The binder, an antibody Fv, covers a patch on a Bacillus NUDIX hydrolase made up of one face of a helix, the loop and strand that follow it, and a neighboring strand running into another loop.

Target sequence: MAMLYKKKVYAYITREKEGVMQLLVFTHRDVPKERIQIPGGIVRPEESLEAAILRKVMEETGLRHLYIERFIDDYIIYVKERQEYEKHHFFHMSLLTKVRDTWEHIVTKENQSATFCYEWVDIERGPALTGKQGEFIYRLLEGMYVK

Starting binder: VH: QVQLVQSGAEVKKPGSSVKVSCKASGYSINEHIIHWVRQAPGQGLEWIGYIMTVLGSAEYNQKFKDKATITADESTNTAYMELSSLRSEDTAVYYCARFENRRMYWGQGTLVTVSS VL: DIQMTQSPSTLSASVGDRVTITCSASSSEDAVHWYQQKPGKAPKLLIYTTDKLASGVPARFSGSGSGTEFTLTISSLQPDDFATYYCHQLGDKTSTFGQGTKVEVK

Here is the predicted structure of the unmutated complex.
């Protein structure tokens, strides 16, 4: 039996600043007490995972000179409300440019807009991301010593 | 294997236009940014612009803003760079390039010669 | 737009020499990369983001820098290293190459 999945992609975008590895996270400006999140979203039909994560990150952050370091891992969840499976894929990404410490980016979809507020958090401090987005952060620390 | 294969050399008259192609194989052009760089004979490297192919959005060096047009065709996995109103100073080798796996991949280069 | 200043323009060296090429960036906010180019060939990335060695590049190549001053070093020059070298300043909407340094046989 072939399983049909809604595919989602998420990016752990990192930088090193003053010897500390940091993760790019965001919140929505007008949502109080929101947990921090990472960029990502739904993979389009016939779109590769790599194209999808590049598109979603560029759309949601405004960043441009991104590249994928590696695929990290995935998991499958069942969404009871829609009686469907989702497969969530995680990528480690970096930039070929320097990036500001904070910024705001406006994302517009179907006559709705939201302001995403970006900042960097220290990975070793164990950031608490929304939902299961933090599931594979520990693998970023493992990669630091392999190279 | 990842390759960028460019169209062949061209000889053009001043005032005409040229469209250089850059066909990718081994990956989708939507997975990377494609840069365009030129090098006149005996000169250094000069950046023209790039395209975020997955968004269909291009950025240009100010010098080329009204001269170059960078596009892509997903169905043929090919990026294009068009120069208009050619002058003899546009004689150069034109390269496409992309970054992946801690390496820069370049096309083989396309010589465009502009002479009367 | 401000061009990167690269020095020297030409450098004569012998196999085994330590070679140092410097580059001044127009802004400390941009990333700096280094390329090698041989006649008739496309450039080859050596160093990206100041000090990271590109894939397949020998360990004798290294990069360093801070603020607006950047250096490419070849610890022991090999016959394959006679070429022209470019620094490259990359920002979000800007990209500028240095004028190049030709490393030639003494």
């Amino acid at each position: 039996m072939a399983m049909l999945y809604k595919k989602k992609v998420y990016a752990y975008i990192t930088r090193e600043k003053e010897g500390v590895m940091q993760l790019l996270v965001f919140t929505h400006r007008d949502v109080p007490k929101e947990r921090i999140q990472i960029p990502g979203g739904i993979v389009r039909p016939e779109e590769s995972l790599e194209a999808a994560i590049l598109r979603k990150v560029m759309e949601e952050t405004g960043l441009r000179h991104l590249y994928i370091e590696r695929f990290i891992d995935d998991y499958i969840i069942y969404v009871k409300e829609r009686q469907e499976y989702e497969k969530h894929h995680f990528f480690h990404m970096s930039l070929l440019t320097k990036v500001r410490d904070t910024w705001e980016h406006i994302v517009t979809k179907e006559n709705q807009s939201a302001t995403f507020c970006y900042e960097w958090v220290d990975i070793e401090r164990g950031p608490a991301l929304t939902g299961k987005q933090g599931e594979f952060i520990y693998r970023l620390l493992e990669g630091m010593y392999v190279k | 294997q990842v390759q960028l294969v460019q169209s062949g050399a061209e000889v053009k008259k001043p005032g005409s236009s040229v469209k250089v192609s850059c066909k990718a194989s081994g990956y989708s052009i939507n997975e990377h940014i494609i840069h365009w760089v030129r090098q006149a004979p005996g000169q250094g490297l000069e950046w023209i612009g790039y395209i975020m192919t997955v968004l269909g959005s291009a950025e240009y060096n100010q010098k080329f803003k009204d001269k170059a047009t960078i596009t892509a065709d997903e169905s043929t996995n090919t990026a294009y760079m068009e120069l208009s109103s050619l002058r003899s100073e546009d004689t150069a080798v034109y390269y496409c390039a992309r970054f992946e796996n801690r390496r820069m991949y370049w096309g083989q280069g396309t010589l465009v010669t502009v002479s009367s | 737009d401000i061009q990167m200043t690269q020095s020297p323009s030409t450098l004569s060296a012998s196999v085994g020499d330590r070679v140092t090429i410097t580059c001044s960036a127009s802004s400390s906010e941009d990333a700096v990369h280094w390329y090698q180019q041989k006649p008739g060939k496309a450039p080859k990335l050596l160093i990206y983001t100041t000090d990271k060695l590109a894939s397949g590049v020998p360990a004798r190549f290294s990069g360093s820098g801070s603020g607006t001053e950047f250096t490419l070093t070849i610890s022991s020059l090999q016959p394959d290293d006679f070429a022209t070298y470019y620094c490259h300043q990359l920002g979000d909407k800007t990209s500028t190459f240095g004028q190049g340094t030709k490393v030639e046989v003494k």

Numbering is sequential along each chain. Binder residues are labeled heavy or light, and all others belong to the target. The structures and outcomes described here are predictions from a structural model and have not been checked by experiment.

At the start, heavy CDR-H1 and CDR-H2 cover the helix around Arg55 and Met58, light CDR-L3 meets Arg64 and His65, and both chains close around Leu96.

## Step 1: heavy M52W

Heavy Met52, in CDR-H2, rests against Met58 and Arg64. The swap to tryptophan is predicted to make the binder less sticky toward the target, and it is dropped. The new ring touches the same residues, but heavy Ile33 loses Met58. A rigid, bulky side chain may crowd a spot that flexible methionine fits.

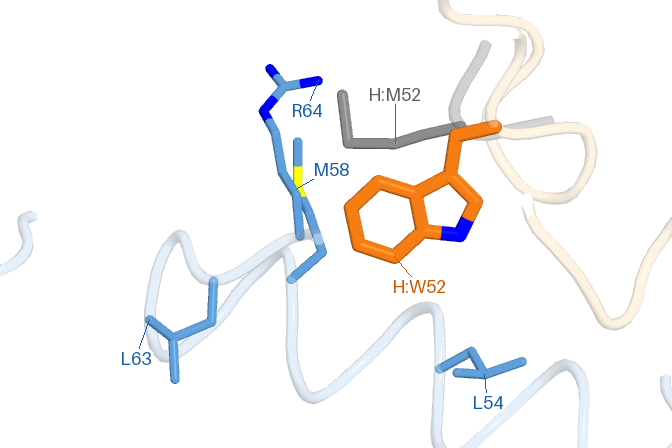
Heavy M52W beside Leu54, Met58, Leu63 and Arg64, with the old side chain in gray, the new one in orange and target residues in blue. The close-ups each come from a single predicted structure, whose polar contacts are dashed; only those that persist from model to model count as bonds in the text.

## Step 2: heavy S57L

Heavy Ser57, also in CDR-H2, has no lasting contact with the target. Leucine here has essentially no predicted effect and is not kept. It finds no partner either, so its added nonpolar surface probably goes unused, although heavy Glu59 now touches Arg64.

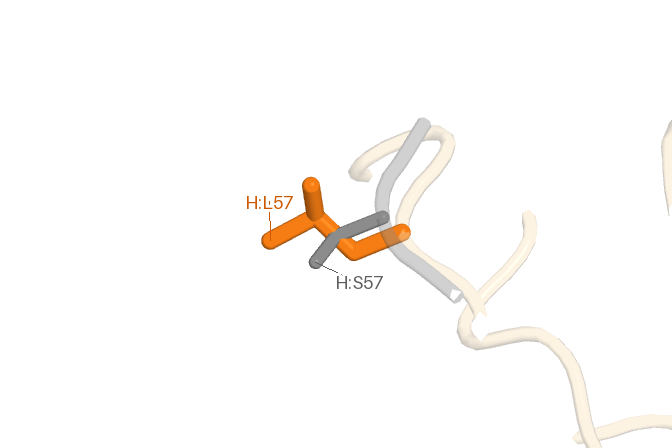
Heavy S57L, with no target residue near enough to be drawn.

## Step 3: heavy Y50I and light G91D

Heavy Tyr50 in CDR-H2 lies against His65, and light Gly91 in CDR-L3 hydrogen-bonds to the same histidine through its backbone. The pair is expected to leave affinity about intact, and the running best stands.

Heavy Ile50 only grazes His65, while light Asp91 keeps the backbone bond, which needs no particular side chain. Light Asp30 picks up Lys98, but light Ser28, Ala31 and Tyr48 lose Lys98, Thr97 and Leu96, respectively. Gains and losses may offset each other.

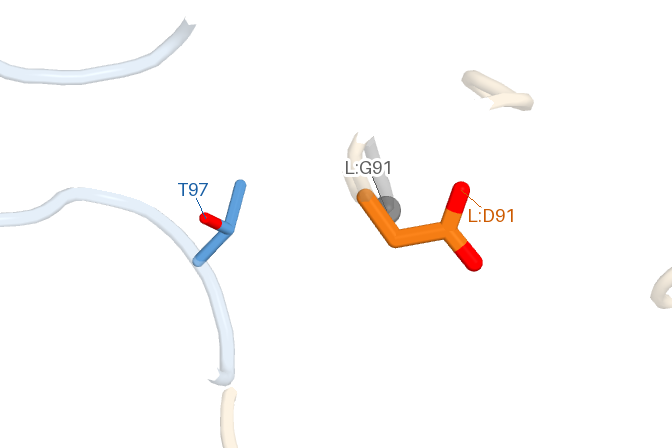
Light G91D near Thr97.

## Step 4: light G91S and D92M

Light Gly91 and Asp92 both donate or accept backbone hydrogen bonds with His65, and light Asp92 also leans on Arg64. In the model, these swaps render the binder less sticky, so they are set aside.

Light Ser91 retains its bond, whereas light Met92 loses its own and lies against Leu63 and Arg64. The binder shifts, taking light Ala31 off Thr97 and light Tyr48 off Leu96. Removing a small acidic residue beside Arg64 and His65 is a plausible cause, though the pair does not isolate it.

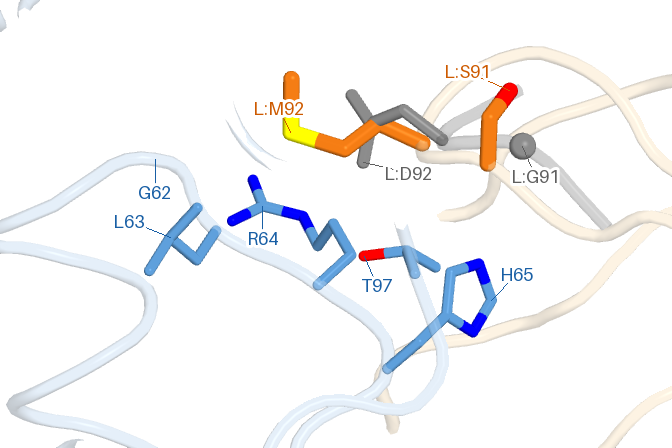
Light G91S and D92M beside Gly62, Leu63, Arg64, His65 and Thr97.

## Step 5: light E29D

Light Glu29, in CDR-L1, only brushes Lys98. Shortening it to aspartate is computed to be neutral, and the swap is not adopted. The charge and the glancing contact both remain, so the target probably sees little difference.

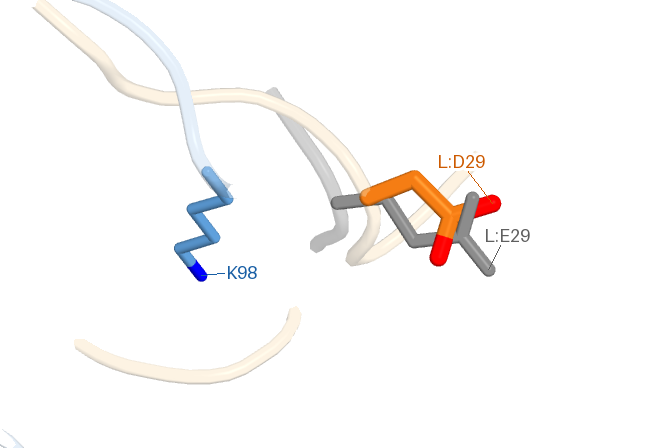
Light E29D near Lys98.

## Step 6: heavy N101P

Heavy Asn101, in CDR-H3, makes no consistent target contact. Proline here is expected to raise affinity, and this design becomes the running best.

Heavy Pro101 settles against Tyr67 and Leu96, taking over from heavy Phe99. Heavy Glu100 also reaches Tyr67 and heavy Ile33 reaches Arg64, while heavy Glu31 leaves Ala51. Proline's nonpolar ring likely suits this aromatic and aliphatic surface, and its restricted backbone may steady the loop.

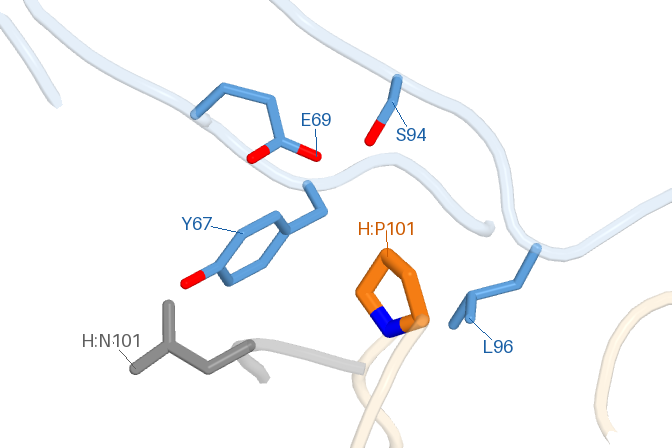
Heavy N101P beside Tyr67, Glu69, Ser94 and Leu96, with the old binder laid onto the new pose.

## Step 7: heavy I34M

Heavy Ile34, in CDR-H1, has no regular contact with the target. Methionine makes the binder stickier in the prediction and joins the running best.

Heavy Met34 has no target partner either, but neighboring heavy Ile33 moves from Met58 and Arg64 to His65. This position usually points into the antibody core, so the gain may come from reseating the loop. Direct contacts do not explain it.

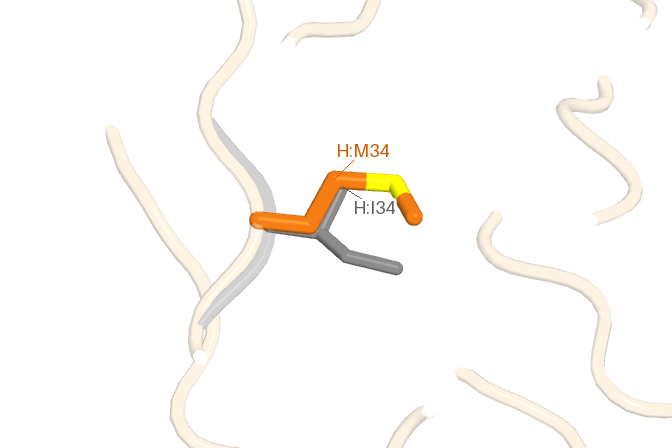
Heavy I34M, with no target residue within drawing range.

## Step 8: light A31Y

In the running best, light Ala31 of CDR-L1 just skims Lys98. Tyrosine has no clear predicted effect and is left out. Its ring spreads across Leu96, Thr97 and Lys98, which suggests that this edge has room for bulk but gives little reward for it.

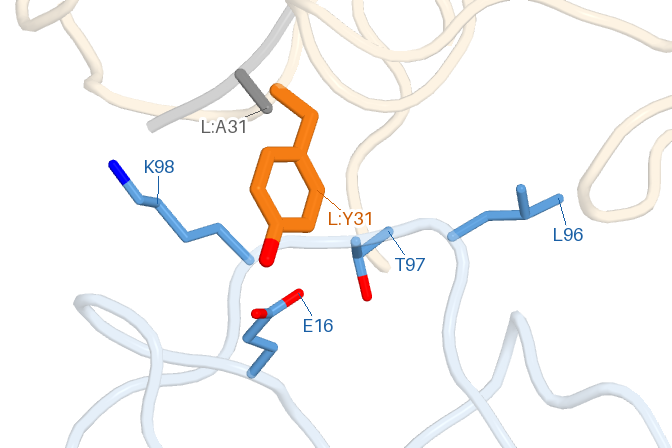
Light A31Y beside Glu16, Leu96, Thr97 and Lys98.

## Step 9: light E29D

This swap returns on the updated running best, where light Glu29 has no stable target contact. It is again expected to leave affinity intact and is not kept. Light Asp29 grazes Lys98, apparently too lightly to matter.

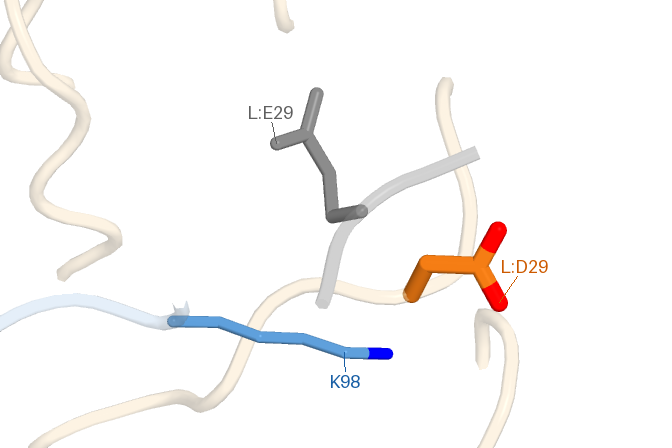
Light E29D and the nearby Lys98.

## Step 10: heavy E100L

Heavy Glu100, in CDR-H3, lies against Tyr67. Leucine is predicted to make the binder far less sticky, and the running best is unchanged. Heavy Leu100 still touches Tyr67, so contacts alone do not account for the large drop. The site may need a polar tip that can hydrogen-bond with the tyrosine or with water.

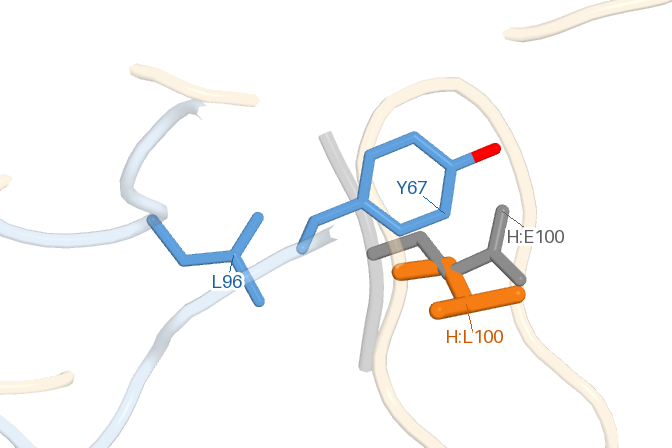
Heavy E100L beside Tyr67 and Leu96.

## Step 11: heavy R103P and light A31V

Heavy Arg103 in CDR-H3 holds no steady contact, and light Ala31 skims Lys98. The pair is roughly neutral in the model and is not carried forward.

Heavy Pro103 also lacks a partner, while light Val31 rests on Thr97. Heavy Ile33 trades His65 for Met58 and Arg64, and heavy Glu31 regains Ala51. As with tyrosine, extra contact at light position 31 seems to add little.

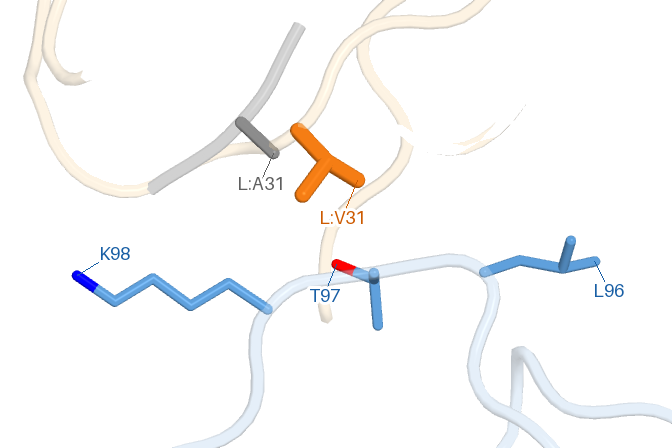
Light A31V beside Leu96, Thr97 and Lys98.

## Step 12: light L90E and D92L

Light Leu90 in CDR-L3 nestles among His65, Leu96 and Thr97, while light Asp92 now only brushes Gly62, Arg64, His65 and Thr97. The swaps are expected to lower affinity and are dropped.

Light Glu90 makes only faint contact with those same partners, and light Leu92 grazes Leu63, Arg64 and His65. Placing a charge beside Leu96 and removing one beside Arg64 could each be costly.

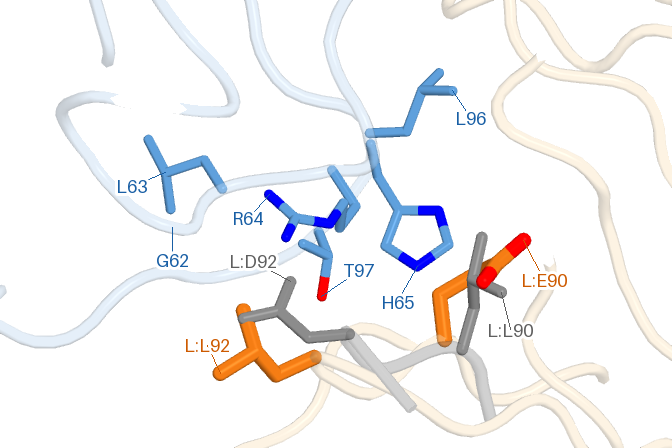
Light L90E and D92L beside Arg64, His65, Leu96 and Thr97.

## Step 13: heavy R103F and light D92E

Heavy Arg103 still has no firm partner, and light Asp92 lightly touches the loop around Arg64, as well as Thr97. The model renders this variant less sticky, so the running best stands.

Heavy Phe103 makes no lasting contact, and light Glu92 hydrogen-bonds to Thr97. Heavy Ile33 and Glu31 rearrange as in step 11. Light position 92 may need aspartate's short reach as well as its charge, though the phenylalanine could also be responsible.

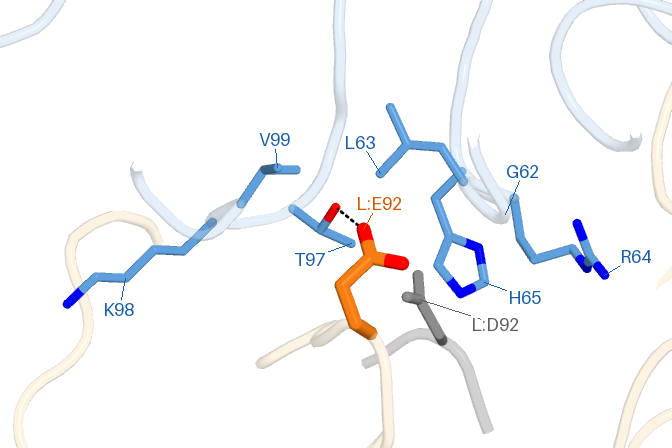
Light D92E beside Arg64, His65, Thr97 and Lys98.

## Step 14: heavy E100Q and light G91S

Heavy Glu100 rests on Tyr67, and light Gly91 has its backbone bond to His65. The pair is predicted to be favorable and enters the running best.

Heavy Gln100 stays against Tyr67 and adds a hydrogen bond to it. Light Ser91 gives up the backbone bond and only brushes His65 and Thr97. Heavy His35 now hydrogen-bonds to His65, heavy His32 reaches Tyr67, and heavy Met104 reaches Leu96. Glutamine supplies the polar tip that leucine lacks, which may explain the gain, but neither swap is tested alone.

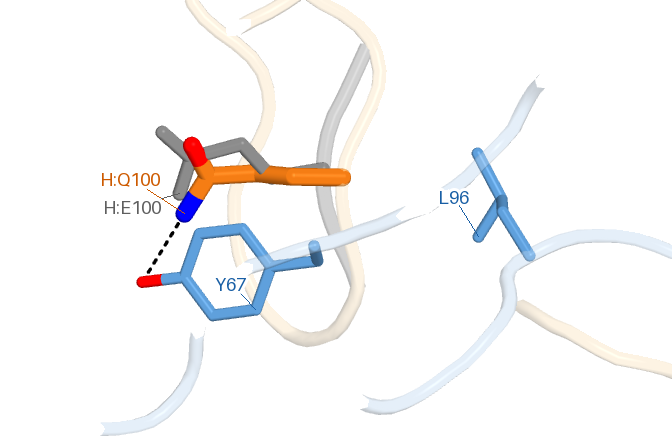
Heavy E100Q beside Tyr67 and Leu96.

## What this target wants

The best design overall carries heavy I34M, E100Q and N101P with light G91S. It is predicted to bind far better than the start, and its modeled interface is confident.

Final binder: VH: QVQLVQSGAEVKKPGSSVKVSCKASGYSINEHIMHWVRQAPGQGLEWIGYIMTVLGSAEYNQKFKDKATITADESTNTAYMELSSLRSEDTAVYYCARFQPRRMYWGQGTLVTVSS VL: DIQMTQSPSTLSASVGDRVTITCSASSSEDAVHWYQQKPGKAPKLLIYTTDKLASGVPARFSGSGSGTEFTLTISSLQPDDFATYYCHQLSDKTSTFGQGTKVEVK

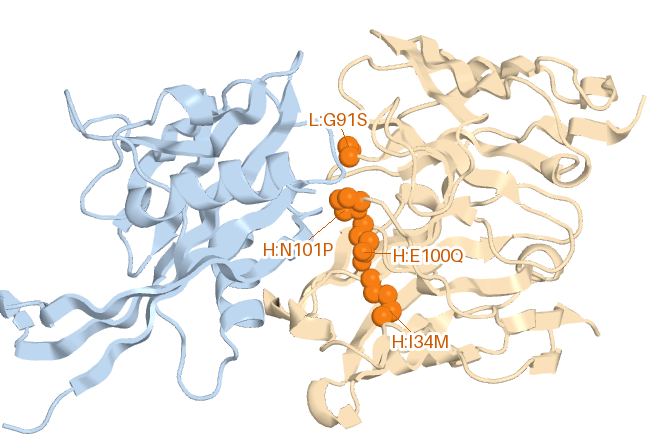
The final complex, with the target in pale blue, the binder in pale orange and side chains that differ from the start as orange spheres.

The predictions favor an interface centered on His65, Tyr67 and Leu96. Against Tyr67, they favor a polar glutamine at heavy 100 and a compact proline at heavy 101, with heavy Arg102 forming a salt bridge to Glu69 nearby. Leu96 sits among heavy Pro101 and Met104 and light Tyr48 and Leu90, while light His33 hydrogen-bonds to its backbone.

His65 takes polar partners, heavy His35 and light Asp92, and the aspartate also bonds to the backbone of Arg64 and His65. On the helix, the favored design keeps modest nonpolar side chains at heavy Met52, Val54 and Leu55, with methionine at heavy 34 away from the contact surface.

The predictions argue most strongly against leucine at heavy 100, and also against tryptophan at heavy 52. Replacing light Asp92 or putting a charge at light 90 looks unfavorable too, though that evidence comes only from paired swaps. The changes tried at heavy 57 and light 29 and 31 offer little predicted benefit.